# Side-chain replacements in a minibinder against a YbjN domain protein

The starting design was a 64-residue minibinder with a helix and four strands, and the modelling could not settle how it sat on its target, the YbjN domain-containing protein from [Ruminococcus] lactaris.

Target sequence: MANMTAKMVSAYLTADDFQHTLLGEEEDVIETGMGGLDNIDHLGLYLFFDEDGNYVHIRTKEYVKIPENLKEKIYPVINELNLNFRWCTFVINTDNELIVKMDAILDMDTCGEECKELIYRTVGICDEAYPTIMKALWA

Starting binder: NKEVSMSDFTKEEIKNLEVIETVNDEGDTVYMYIWDKKEKKLYVLVVARDPELGESHSLYELDV

Computed backbone of the complex, before any changes:
């Protein structure tokens, strides 16, 4: 059974000419991304929809890889980022990738508009934070 | 055709809904046809971008 909320969001993005792909056997995942950002060439995102279509989990795809030897150096920077940015959480996953993620409650009558805004907020935060992260890693 | 909203459906009623076709009318409008397996009713979700009003969507019960 296809996920109704994910399908509705996909229809909204399609009407907006916002490139994306509906994925998964239940069609409950949207893969999307944006290029031409100020600091990042391209940023990918996944949107995961729950079975009942009440929530969305948004997470970055391939944002920043953290070398093992730099993890201890970057943790204080990540804490500062989480202090300074709203909406999203910065975390390093078990594969040493820096992930930016959020969760939101959706209303099926407004879910397309809500998800579009959440996508832009996530991308904007990632792009704004990127120079700070790169300086901490490589400067 | 009668306009309805997804909030008019209970969680159990939504389980009876099935997307049967999605049509992209070349740019600004997407039509998503939804079948209610239990009540035997057909709906269309019309998702449109208006240059002045932004994106909107409306759900209609079709007379068939």

All structures and binding outcomes here were computational estimates, and none was measured. Each mutant was made from the running best, initially the starting design, and compared with it.

## M6V and L45I

The M6V, L45I form was predicted to perform worse against the target than the running best. Both replacements introduced β-branched side chains, one in a binder loop and one on strand 3. Neither design could be placed reliably, so contacts could not explain the loss, and the two effects could not be separated. Both replacements were dropped.

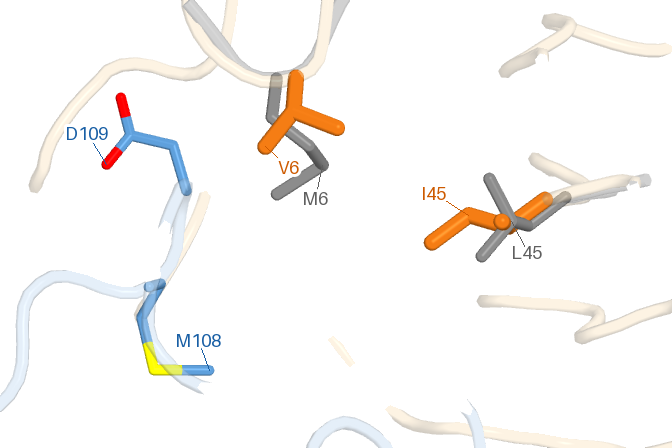
M6V and L45I near target M108 and D109, with the old binder overlaid on the new pose, old side chains in gray, new ones in orange and target residues in blue. Only one of the repeated predictions is pictured each time, with dashes for its possible hydrogen bonds; some don't hold up in repeat predictions, and the text doesn't count them.

## E55I

E55I was evaluated for its effect on predicted binding, and the call was strongly favorable. The binder now took a defined position, with I55 on strand 4 resting against Y12, A15 and D16 of a target helix. Isoleucine probably suited the aromatic ring and methyl group there, whereas glutamate would have brought a negative charge close to target D16. This mutant became the running best.

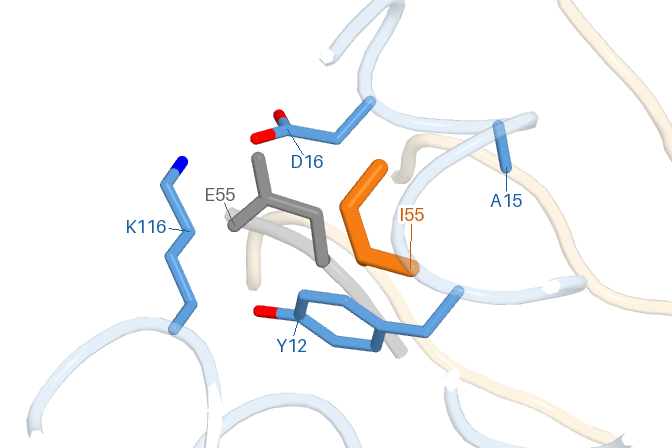
E55I with target Y12, A15, D16 and K116.

## M32I

The computed read on M32I was a probable loss in affinity. On binder strand 2, methionine had reached both K7 and M8 of the target helix, while isoleucine reached only K7. Binder N24 also lost target T14, and binder V30 and V47 lost target A15, although binder H57 gained a hydrogen bond to target D109. The shorter, branched side chain seemed to seat the sheet less well, and M32 stayed.

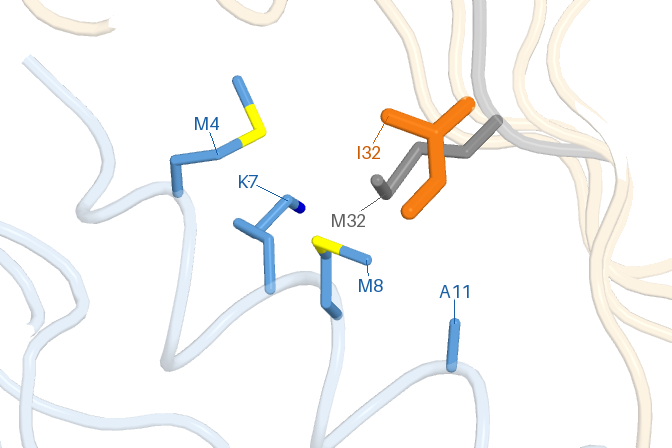
M32I with target M4, K7, M8 and A11.

## S7Q and L17Q

With S7Q and L17Q on the binder, predicted affinity decreased relative to the running best. Loop residue S7 had brushed target D109, but Q7 found no lasting partner. On strand 1, L17 had grazed target M4, and Q17 grazed M1 and M4. Other contacts shifted both ways, including new packing of binder T10 on target M108 and a lost hydrogen bond from binder S5 to target D109. Neither replacement could be blamed alone, and neither was kept.

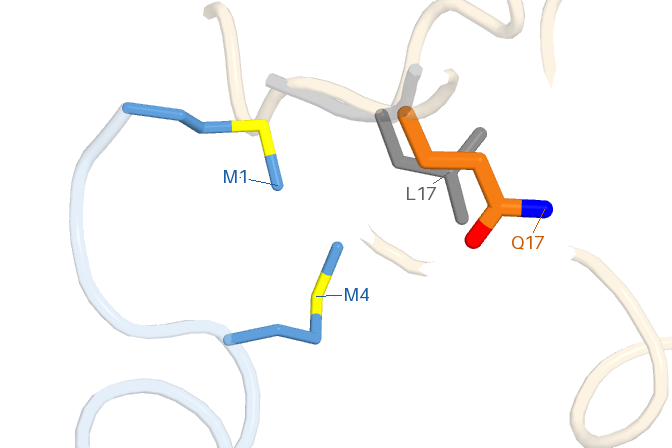
L17Q with target M1 and M4.

## V30F

With V30F, the binder was expected to bind much less tightly. V30 on strand 2 had fitted against A11, T14 and A15 of the target helix, and with phenylalanine the binder no longer had a dependable placement. These small target side chains probably let the sheet approach too closely to leave room for a ring. Valine was retained.

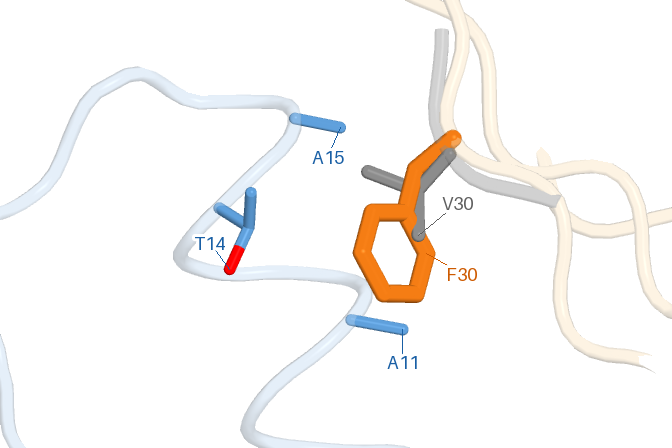
V30F with target A11, T14 and A15.

## R49K

The R49K form was predicted to perform on a par with the running best. Lysine on strand 3 preserved arginine's salt bridge with target D16, suggesting that either positive side chain would serve. A hydrogen bond from binder K11 to target N54 disappeared without evident cost. The running best kept R49.

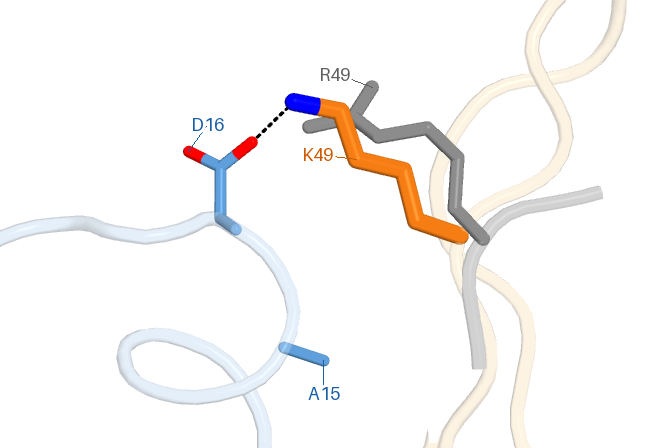
R49K with target A15 and D16.

## I14R

The call on I14R, evaluated for modelled binding, was neutral. From the binder's helix, both residues leaned on M108 in a target loop, with arginine's aliphatic stem perhaps standing in for isoleucine. Binder R49 gained a hydrogen bond to the backbone of target A15, while binder K11 and N24 lost their contacts with target N54 and T14. The replacement was not carried forward.

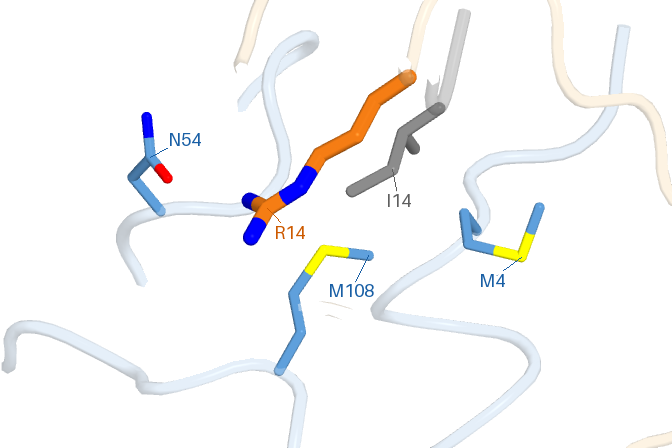
I14R with target M4, N54 and M108.

## T22V

The computed read on T22V was probably no real difference. Neither side chain at this strand 1 position engaged the target consistently, so exchanging a hydroxyl for a methyl group presumably left the interface undisturbed. T22 remained.

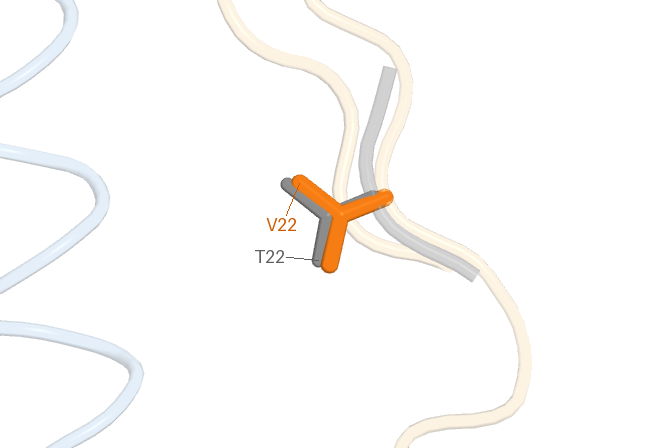
T22V, with no target residue near enough to show.

## S5K and N24Q

With S5K and N24Q, predicted affinity increased relative to the running best. In the binder loop, S5 had hydrogen-bonded to target D109, and K5 packed against that acidic residue instead. On strand 1, N24 had rested on target T14, whereas Q24 made a hydrogen bond to its backbone, plausibly through glutamine's extra reach. The bond between binder K11 and target N54 was lost. Either replacement, or both, could have supplied the gain, and both entered the running best.

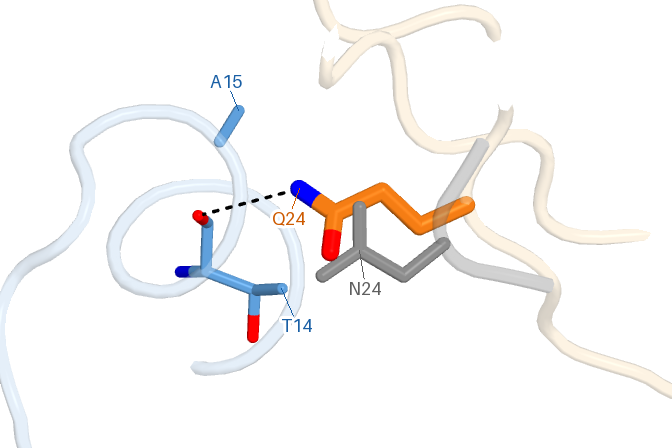
N24Q with target T14 and A15.

## K5Y

With K5Y, the binder was expected to bind just as tightly. Tyrosine lay against target D109 as lysine had, which suggested that a positive charge was not essential at this loop position. K5 was kept.

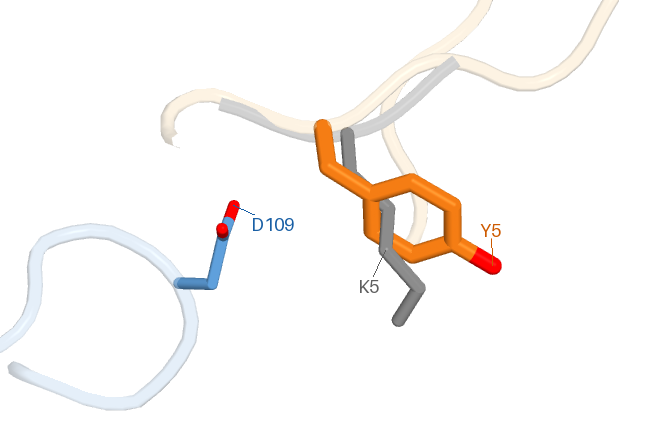
K5Y with target D109.

## K5R and M32V

The K5R, M32V form was predicted to perform worse than the running best. R5 turned the packing against target D109 into a salt bridge, but V32 gave up methionine's contacts with target K7 and M8 and only skimmed A11. The earlier M32I result made lost reach at position 32 the likelier cause, although this pair did not isolate it. Neither replacement was kept.

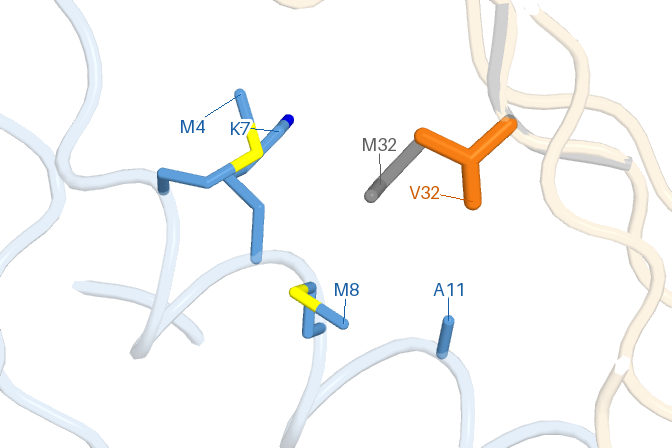
M32V with target M4, K7, M8 and A11.

## L45Y

L45Y was evaluated for predicted binding, and the call was favorable by a large margin. Leucine on strand 3 had contacted only target M8, while tyrosine covered both M8 and A11, about a helical turn apart. Binder H57 exchanged its hydrogen bond to the backbone of target D109 for one to E113, and packed against target Y12 and E113. Binder R49 lost its salt bridge and backbone hydrogen bond with target D16. The broader packing apparently outweighed those losses, and this mutant became the running best.

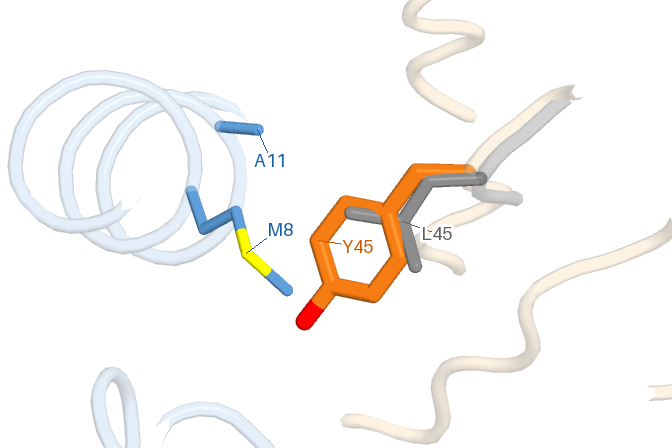
L45Y with target M8 and A11.

## H57T

For H57T, the prediction was probably no real change in affinity. Threonine on strand 4 still touched target Y12 but lacked histidine's packing and hydrogen bond with target E113. Binder V47 gained contact with target Y12, so either that compensated or the E113 interaction contributed little. H57 stayed.

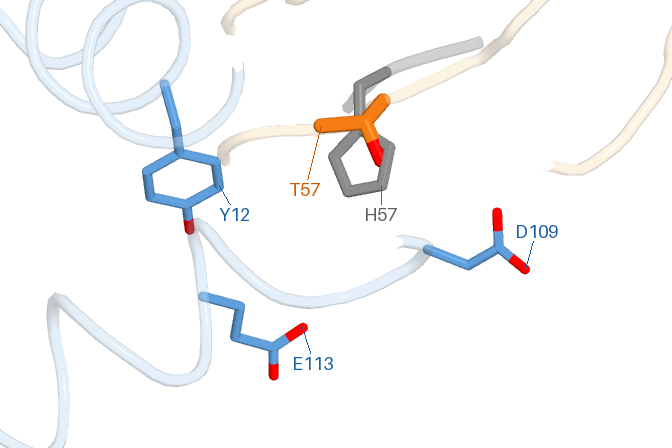
H57T with target Y12, D109 and E113.

## L53S

With L53S on the binder, computed affinity roughly matched the running best. Neither leucine nor the small, polar serine made lasting contact with the target from this part of strand 4, which probably explained the tolerance. L53 was retained.

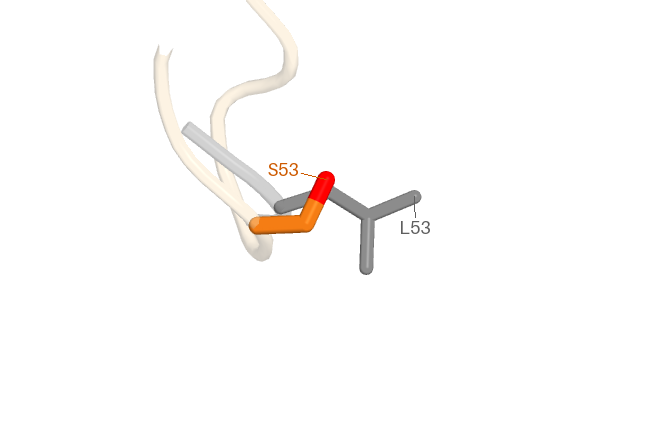
L53S, with no target residue in drawing range.

## E18D

With E18D, the binder was expected to bind about as tightly. Glutamate on strand 1 had only grazed target M4, and the shorter aspartate grazed target M1 instead. The charge was conserved, and both contacts seemed too marginal to matter. The running best was unchanged.

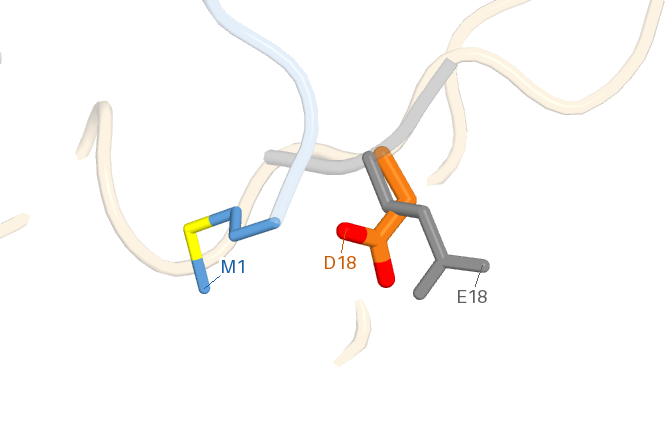
E18D with target M1.

## D28E

In the predictions, the D28E form performed on a par with the running best. Both acidic side chains on strand 2 made only glancing contact with target A15, so the extra methylene apparently added nothing useful. D28 stayed.

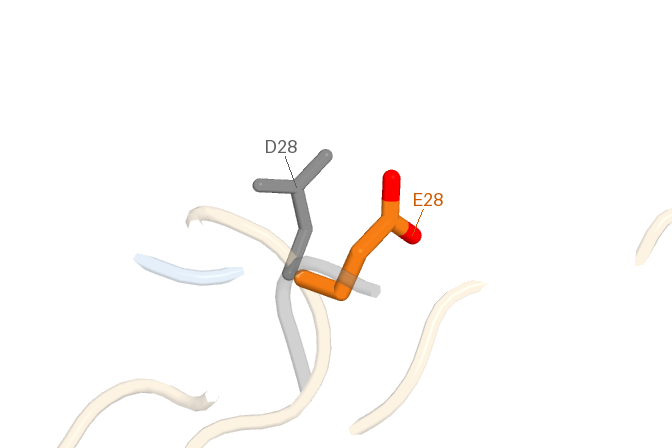
D28E, with no target residue close enough to appear.

## A48I

The computed call on A48I was neutral for binding. Neither residue on strand 3 held a contact with the target. Side chains alternate faces along a strand, so with binder V47 and R49 facing the target, position 48 probably pointed away. The replacement was not adopted.

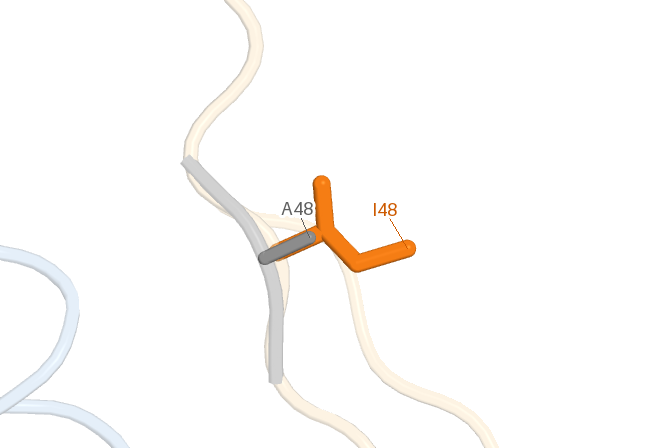
A48I, with no target residue nearby to draw.

## The design with S5K, N24Q, L45Y and E55I

The best design overall carried these four replacements. It ranked far above the start, and its interface was predicted with confidence.

Final binder: NKEVKMSDFTKEEIKNLEVIETVQDEGDTVYMYIWDKKEKKLYVYVVARDPELGISHSLYELDV

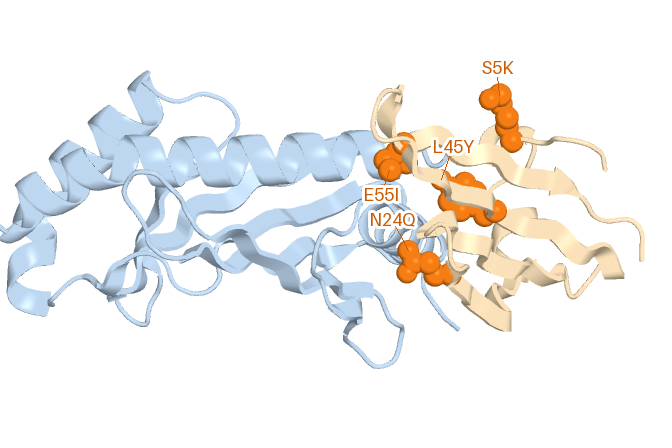
The final complex, with the target in pale blue, the binder in pale orange and side chains that differ from the start as orange spheres.

## What the predictions favored

The predictions favored a largely nonpolar sheet face laid along the target helix from M4 to D16. The largest gains came from isoleucine in place of glutamate at binder position 55, against target Y12, A15 and D16, and from tyrosine at 45, across target M8 and A11. Long, unbranched methionine was preferred at 32 and compact valine at 30. Binder V19, I34 and V47 completed this face.

Beside it, binder loop residues K5, M6 and S7 met target D109, with hydrogen bonds from the latter two, and M6 also packed against target M8 and M108. The edges were permissive: lysine or tyrosine served at binder position 5, arginine or lysine at 49, and histidine or threonine at 57. Q24 was favored together with K5 but was never tested alone.

The models argued against an acid at binder position 55, a bulky ring at 30 and shorter β-branched residues at 32. Single replacements at positions with little or no target contact brought no predicted benefit.